# Side-chain swaps in a minibinder against a phage protein

The target is a phage protein.

Target sequence: MARLSDLVNVNINRDSITIQGTPIPVIFTFKSFPYIEEAYGKPYHVFENDINRMLVGKNVRLGKNEIRLMNALIYAMVRSGGTHCTLAEIEGAIPLSDLPGIFQTALNIFNNQNFQKSDMDKIKTEKKN

Starting binder: SEVARLLRELKKNRGNPRVFAGAALAAQVALIKEEMRGDDDADDLRAELNEVLRAWRRARRRR

Here is the predicted structure of the unmutated complex.
Amino acid sequence: MARLSDLVNVNINRDSITIQGTPIPVIFTFKSFPYIEEAYGKPYHVFENDINRMLVGKNVRLGKNEIRLMNALIYAMVRSGGTHCTLAEIEGAIPLSDLPGIFQTALNIFNNQNFQKSDMDKIKTEKKN
Amino acid sequence: SEVARLLRELKKNRGNPRVFAGAALAAQVALIKEEMRGDDDADDLRAELNEVLRAWRRARRRR
């Protein structure tokens, strides 16, 4: 587990998302970070802070900010999975009917990056004082 | 329906905030789709989703 061993196990999940009936391979690794920065327009650590705030916050709303986070994540996972596309193509290719499953798969992959122990337990314990 | 399935998933995952958040975003998209189609049960499903999310916010306030 060469360079990935310091941050993630090679058990980062691969999966597929279905866009208009076609399965598209997706993966989330360190190779995804530049694609996230391209789509989100900010450094990865800013994206990471923003998406984690969405995921562990008390208000899970579907708004412009959340959609931007999800589109950046989906774009990056599709590119990292080996499919060439632009962000505009991602935004234009996914019908509303496909989004619920895509959101769950994308976030499942993202969350499996060592969150099985539950970052929420850590957050609750750290803020208890 | 897809919304009903997602509502069950939300209720099952109240102890896992990250999984809950994913199902909540998915449910909101699926419900928007039903509302745009004018499905008969959309108002009832919207009310149920709102109550699930409201209960979630209350539970998070104490944790």

All structures and binding effects here are computed, not measured, and may be mistaken.

## Trial 1: Val29→Ile

Following Val29→Ile, the binder is predicted to bind more weakly than the starting design, which remains the reference. Val29, on binder helix 2, sits among the target's Leu62, Leu96, Leu99, Pro100 and Phe103. Isoleucine meets the same hydrophobic residues, so the contacts alone do not explain the loss. Its extra carbon may crowd a pocket that valine already fills.

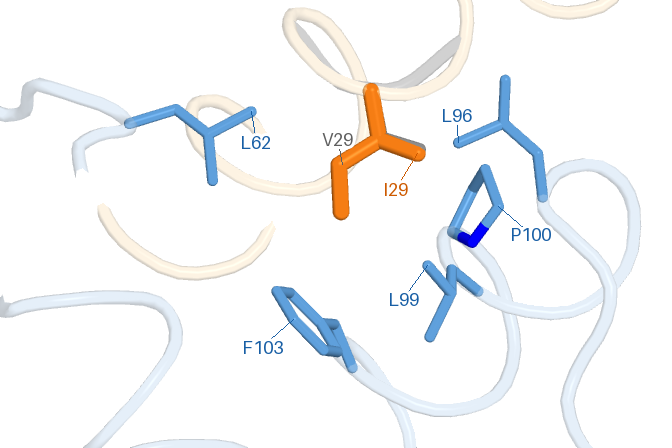
Val29→Ile, with the old side chain in gray, the new one in orange, and target Leu62, Leu96, Leu99, Pro100 and Phe103 in blue. Only one of the repeated predictions is pictured each time, with dashes for its possible hydrogen bonds; some don't hold up in repeat predictions, and the text doesn't count them.

## Trial 2: Arg18→Met

After Arg18→Met, the binder is expected to hold the target far less tightly. Arg18, on helix 2, hydrogen-bonds to target Asn52 and Asn111 while lying against Leu55, Val56 and Phe115. The variant cannot be placed reliably on the target. Methionine is also long and flexible, but it cannot donate side-chain hydrogen bonds, which probably matters here.

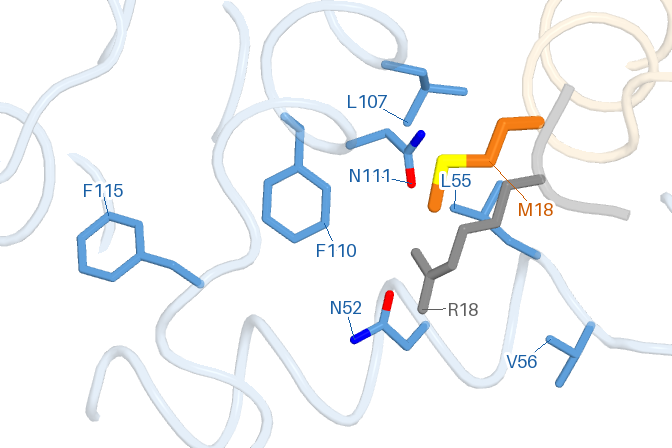
Arg18→Met beside target Asn52, Leu55, Val56, Asn111 and Phe115.

## Trial 3: Pro17→Asn and Ala24→Leu

With Pro17→Asn and Ala24→Leu, predicted binding suffers badly. On helix 2 of the reference, Pro17 grazes target Leu55 and Ala24 rests on target Val60. The variant has no dependable binding arrangement. Losing proline could alter the start of the helix, and leucine could be too bulky, but this trial cannot separate the two.

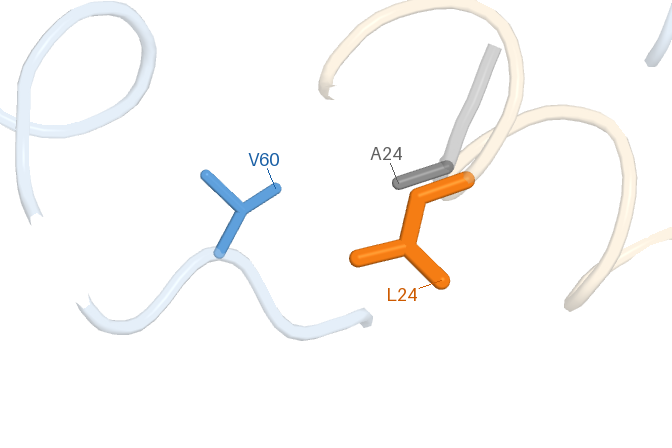
Ala24→Leu next to target Val60.

## Trial 4: Leu6→Ile and Ile32→Leu

Modeled here are Leu6→Ile and Ile32→Leu, which appear to impair binding severely. Leu6, on helix 1, only brushes target Gln104, and Ile32, on helix 2, just reaches target Leu62 and Leu96. The swaps merely move a branch point in each side chain, yet no convincing complex forms in the model. Such light contacts do not explain so large a loss.

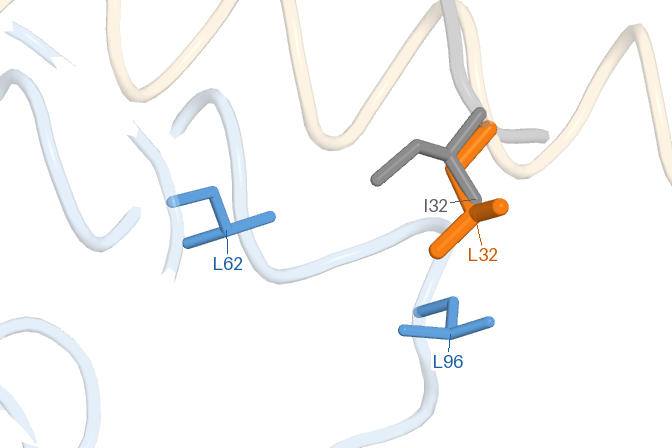
Ile32→Leu near target Leu62 and Leu96.

## Trial 5: Leu6→Asn and Lys33→Phe

If the binder carries Leu6→Asn and Lys33→Phe, it is predicted to bind much less strongly. In the reference, Leu6 skims target Gln104, while Lys33 on helix 2 lies against target Leu96 and Ser97. Where the variant sits is uncertain. Asparagine is a poor helix former and phenylalanine brings a wide ring, so either could be responsible.

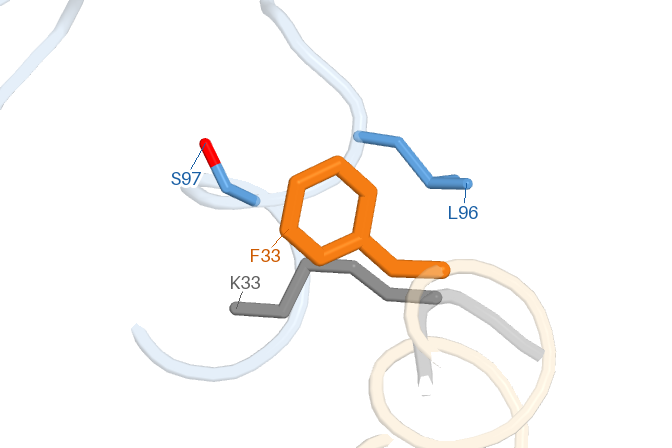
Lys33→Phe beside target Leu96 and Ser97.

## Trial 6: Ala26→Glu and Arg57→Lys

Following Ala26→Glu and Arg57→Lys, computed binding is far weaker. Ala26, on helix 2, fits against target Pro100 and Gln104, and Arg57, on helix 3, meets the target loop at Lys58 and Asn59. The variant yields no trustworthy placement. Forcing a charged glutamate into a methyl group's space seems more disruptive than exchanging basic residues, although neither swap is tested alone.

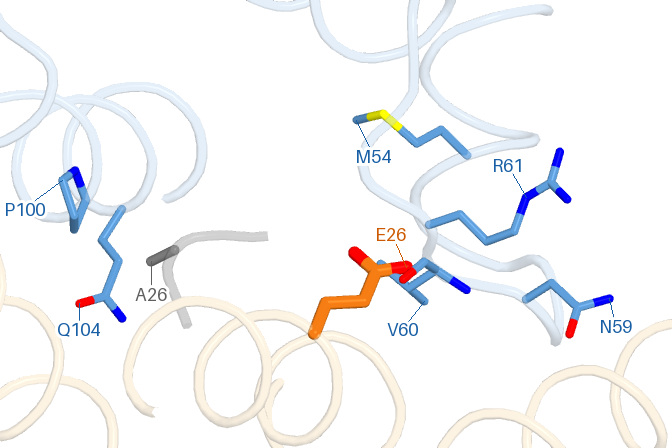
Ala26→Glu, with the variant laid onto the reference pose and target residues including Val60, Pro100 and Gln104.

## Trial 7: Arg18→Trp

After Arg18→Trp, the binder is expected to bind far less tightly. Tryptophan contacts target Ile51, Leu55, Leu107, Phe110 and Asn111, but arginine's hydrogen bonds to Asn52 and Asn111 are gone. Elsewhere, binder Leu25 gains target Met70, binder Ala21 leaves target Leu55 and Val60, and binder Arg60 loses its hydrogen bond to the target's Val56 backbone. The new hydrophobic contact apparently cannot make up for the lost polar bonds and the disturbed fit.

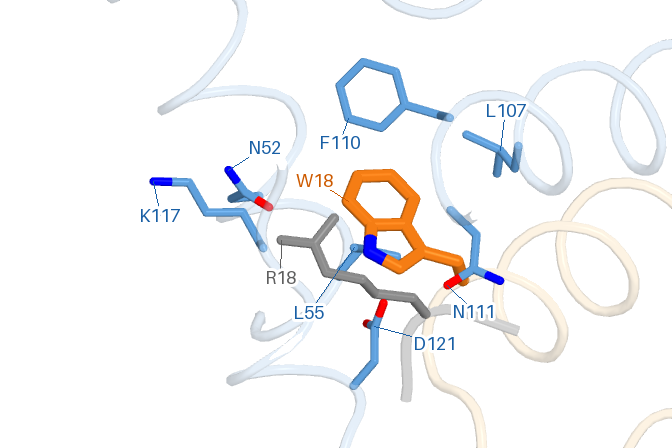
Arg18→Trp among target Asn52, Leu55, Leu107, Phe110 and Asn111.

## Trial 8: Leu6→Phe and Glu9→Asp

With Leu6→Phe and Glu9→Asp, modeled binding suffers heavily. Both helix 1 positions originally face target Gln104, Leu6 with a glancing contact and Glu9 with a hydrogen bond. Neither replacement keeps a consistent contact, and the binder docks differently. Aspartate may be too short to reach, or the phenyl ring may displace the helix.

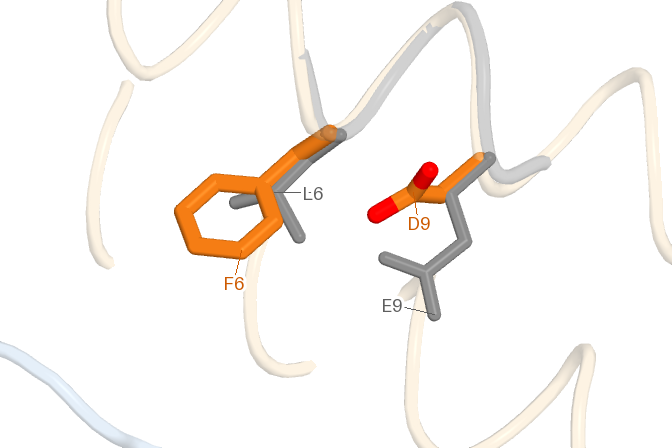
Glu9→Asp and Leu6→Phe, with the old binder laid onto the new pose and no target residue near enough to draw.

## Trial 9: Arg18→Val and Gln28→Lys

This trial models Arg18→Val and Gln28→Lys, which appear to impair binding greatly. Gln28, on helix 2, hydrogen-bonds to the target backbone at Val60 and Leu62 and lies along Arg61. Lysine cannot both donate and accept hydrogen bonds as that amide can, and valine cannot reproduce Arg18's bonds to target Asn52 and Asn111. No reliable complex emerges, and either loss could account for that.

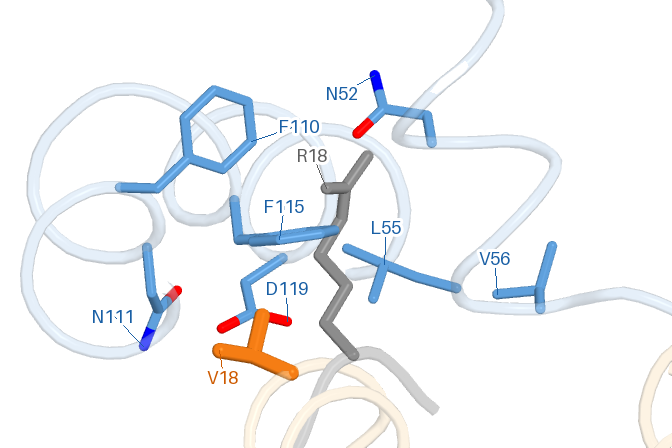
Arg18→Val near target Asn52, Leu55, Val56, Asn111 and Phe115.

## Trial 10: Lys33→Asp

If the binder takes Lys33→Asp, it is predicted to bind more strongly, and this variant becomes the reference. Aspartate touches target Leu96 and Ser97 just as lysine does, while binder Arg61 gains a contact with target Lys58. The unchanged local partners leave the cause open. One possibility is that a short, negative side chain suits the start of the target helix there, since such helix ends generally favor negative charge.

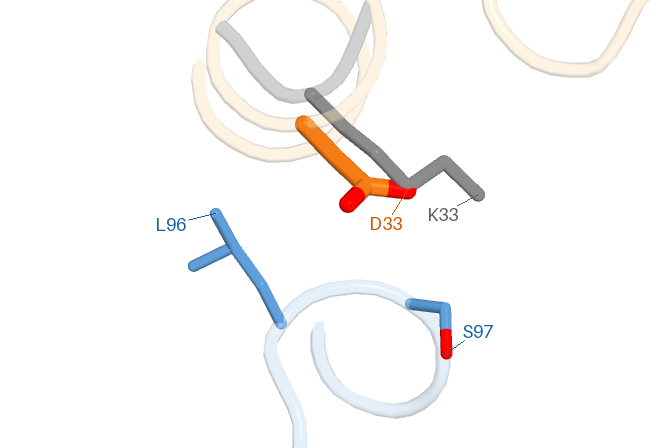
Lys33→Asp beside target Leu96 and Ser97.

## Trial 11: Glu9→Asp and Val29→Arg

Following Glu9→Asp and Val29→Arg, predicted binding is much weaker, and the binder's position is unresolved. The first swap shortens the side chain that bonds to target Gln104. The second puts a long, charged residue where valine fills the hydrophobic pocket around target Leu99 and Phe103. Burying that charge is probably costly, but its share of the loss is unknown.

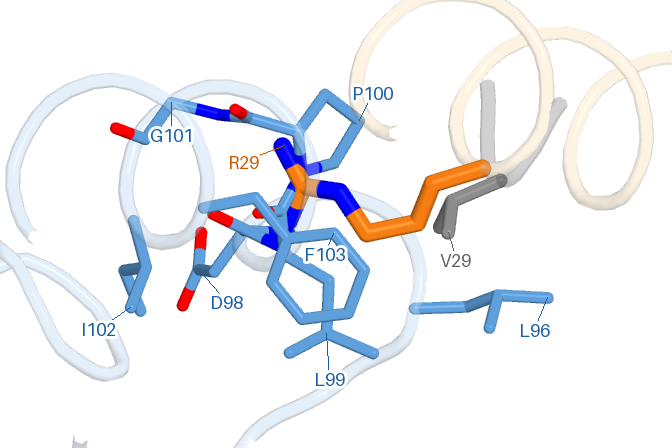
Val29→Arg, with the variant laid onto the reference pose near target Leu96, Leu99, Pro100 and Phe103.

## Trial 12: Ala24→Leu

After Ala24→Leu alone, the binder is expected to bind less tightly. Leucine still touches target Val60, but binder Arg57 and Arg61 lose their respective contacts with target Asn59 and Lys58. The added bulk may nudge this loop away from helix 3. The loss is milder than in trial 3, suggesting that Pro17→Asn contributes there, although the reference has since changed.

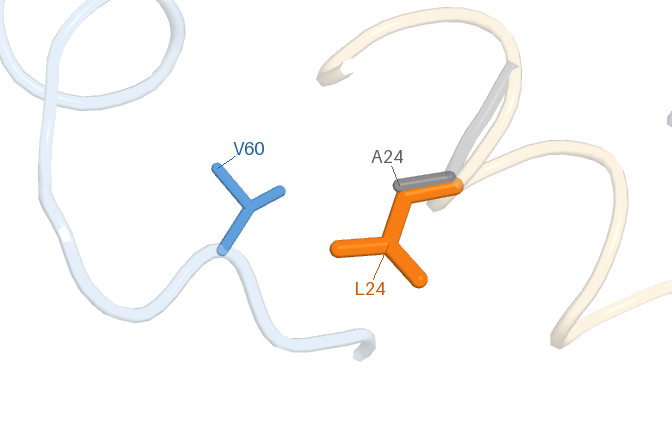
Ala24→Leu against target Val60.

## Trial 13: Gly22→Glu and Leu53→Lys

With Gly22→Glu and Leu53→Lys, computed binding falls sharply. Gly22, on helix 2, lies just within reach of target Gln104 and Leu107, and Leu53, on helix 3, grazes target Val60. The variant cannot be docked with any certainty. Each swap brings a charge near a hydrophobic target residue, a plausible penalty at either site.

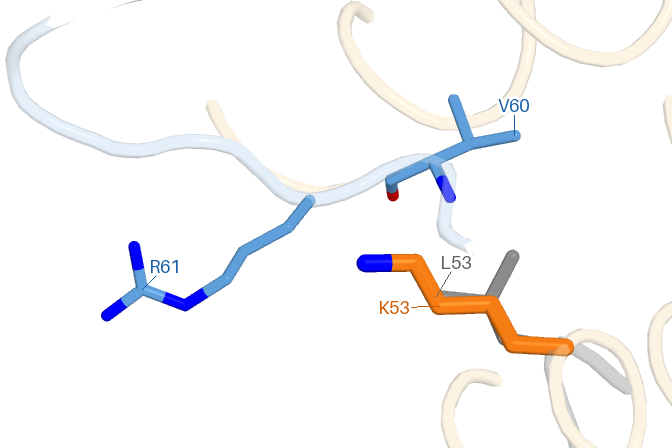
Leu53→Lys, with the variant laid onto the reference pose near target Val60 and Arg61.

## Trial 14: Leu10→Ala and Gly22→Ala

Modeled here are Leu10→Ala and Gly22→Ala, which appear to enhance binding. Both join Asp33 in the reference. Position 10, on helix 1, has no lasting target contact before or after, whereas Ala22 now settles against target Leu107. Binder Leu6 and Pro17 gain contacts with target Gln104 and Val56, respectively, and the backbone of binder Arg18 hydrogen-bonds to target Asn111. In exchange, binder Ala24, Leu25 and Arg61 lose touch with target Val60, Glu66 and Lys58, in that order.

Alanine at position 22 plausibly fills a small gap and steadies helix 2 better than glycine does. The gain nevertheless belongs to the pair, as neither swap is isolated.

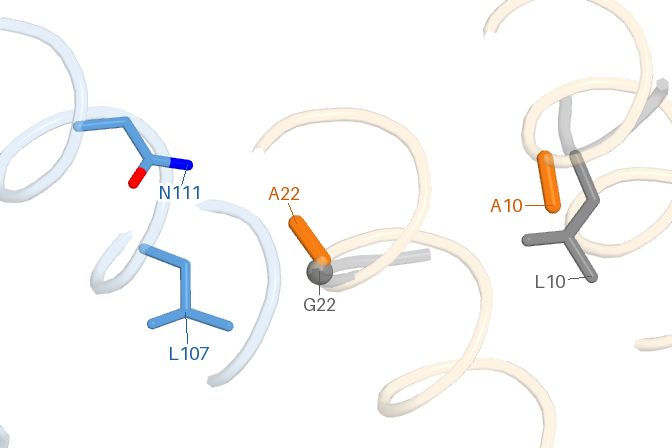
Gly22→Ala and Leu10→Ala, shown with target Leu107 and Asn111.

## Trial 15: Ala26→Ser and Gln28→His

If the binder is given Ala26→Ser and Gln28→His, it is predicted to bind less strongly. Serine keeps alanine's contacts with target Pro100 and Gln104. Histidine still touches target Leu62 but loses Arg61 and the hydrogen bonds to the loop's backbone. Binder Glu9 also loses its bond to target Gln104, while binder Leu53 gains target Val60. The missing hydrogen bonds are a likely cause, though both swaps may contribute.

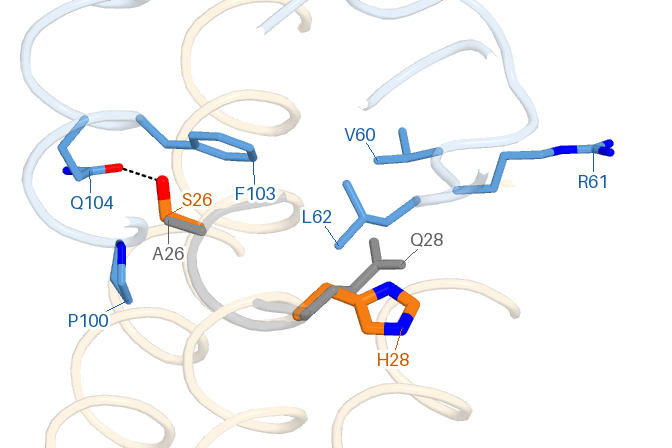
Ala26→Ser and Gln28→His with target Val60, Arg61, Leu62, Pro100, Phe103 and Gln104.

## Trial 16: Arg60→Met

Following Arg60→Met, predicted binding is about as strong as before, and the reference keeps arginine. On helix 3, methionine preserves the contact with target Lys58 but gives up the hydrogen bond to the target's Val56 backbone. That bond seems to add little, perhaps because water competes for it.

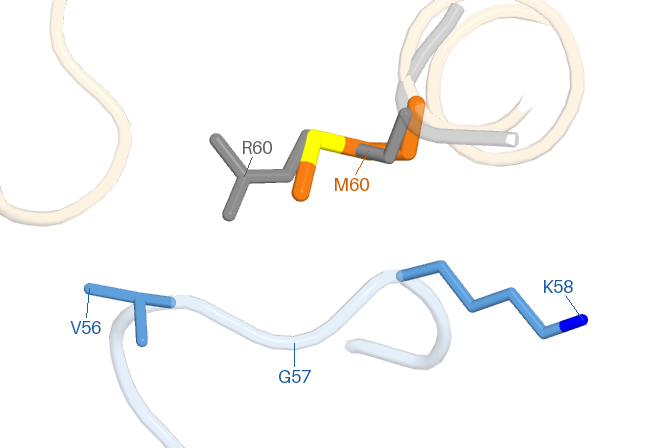
Arg60→Met beside target Val56, Gly57 and Lys58.

## Trial 17: Ala30→Met

After Ala30→Met, the binder is expected to bind far less tightly. Both side chains reach from helix 2 to target Pro100, but with methionine present, binder Glu2 loses its own contact with that proline. The longer chain finds no new partner and may wedge apart closely fitting surfaces.

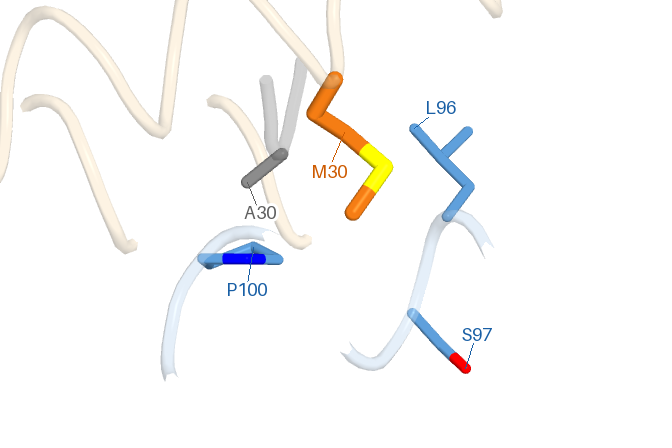
Ala30→Met near target Leu96, Ser97 and Pro100.

## Trial 18: Arg18→Ile

With Arg18→Ile, modeled binding suffers severely. In the reference, Arg18 hydrogen-bonds to target Asn52, bonds through its backbone to target Asn111, and leans on target Val56. Isoleucine touches target Leu55 and Asn111 without either bond, and binder Trp56 loses its packing against target Lys58. As with the other replacements here, a hydrophobic side chain seems unable to match arginine's reach and polar tip.

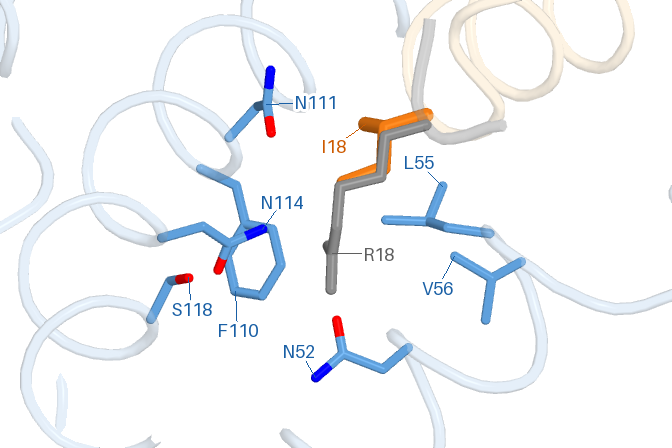
Arg18→Ile among target Asn52, Leu55, Val56, Phe110 and Asn111.

## The design with Leu10→Ala, Gly22→Ala and Lys33→Asp

The best design overall comes from trial 14. It is predicted to bind far better than the starting binder, and its interface is modeled with confidence.

Final binder: SEVARLLREAKKNRGNPRVFAAAALAAQVALIDEEMRGDDDADDLRAELNEVLRAWRRARRRR

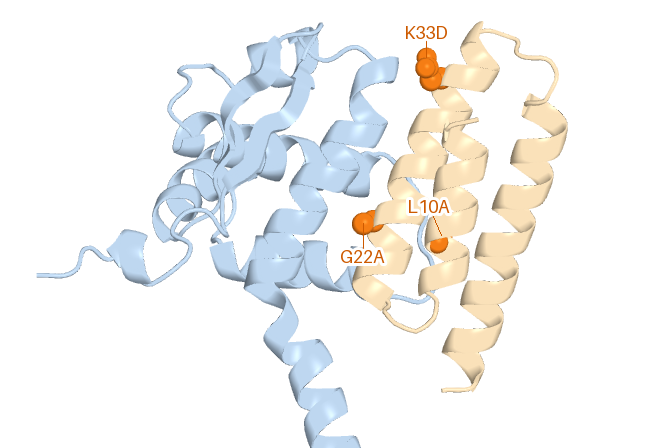
The whole final complex, with the target in pale blue, the binder in pale orange, and side chains that differ from the start as orange spheres.

## What the predictions favor

Binder helix 2 carries most of the interface. The predictions favor valine at position 29, in the pocket formed by target Leu62, Leu96, Leu99, Pro100 and Phe103, alongside the unchanged binder Leu25. Around this core they favor alanine at positions 22, 24, 26 and 30, although the evidence for 22 and 26 comes only from paired swaps.

The favored polar residues are Arg18, reaching target Asn52 and Asn111, and Asp33, beside target Leu96 and Ser97. Paired swaps also suggest keeping Gln28 for the backbone of target Val60 and Leu62, and Glu9 for target Gln104. On helix 3, Trp56, Arg57 and Arg60 cover the target loop around Lys58, and position 60 tolerates methionine.

The predictions argue against hydrophobic replacements for Arg18 and extra bulk at positions 24, 29 and 30. Less directly, they also discourage charge at positions 22, 26, 29 and 53, which face hydrophobic parts of the target.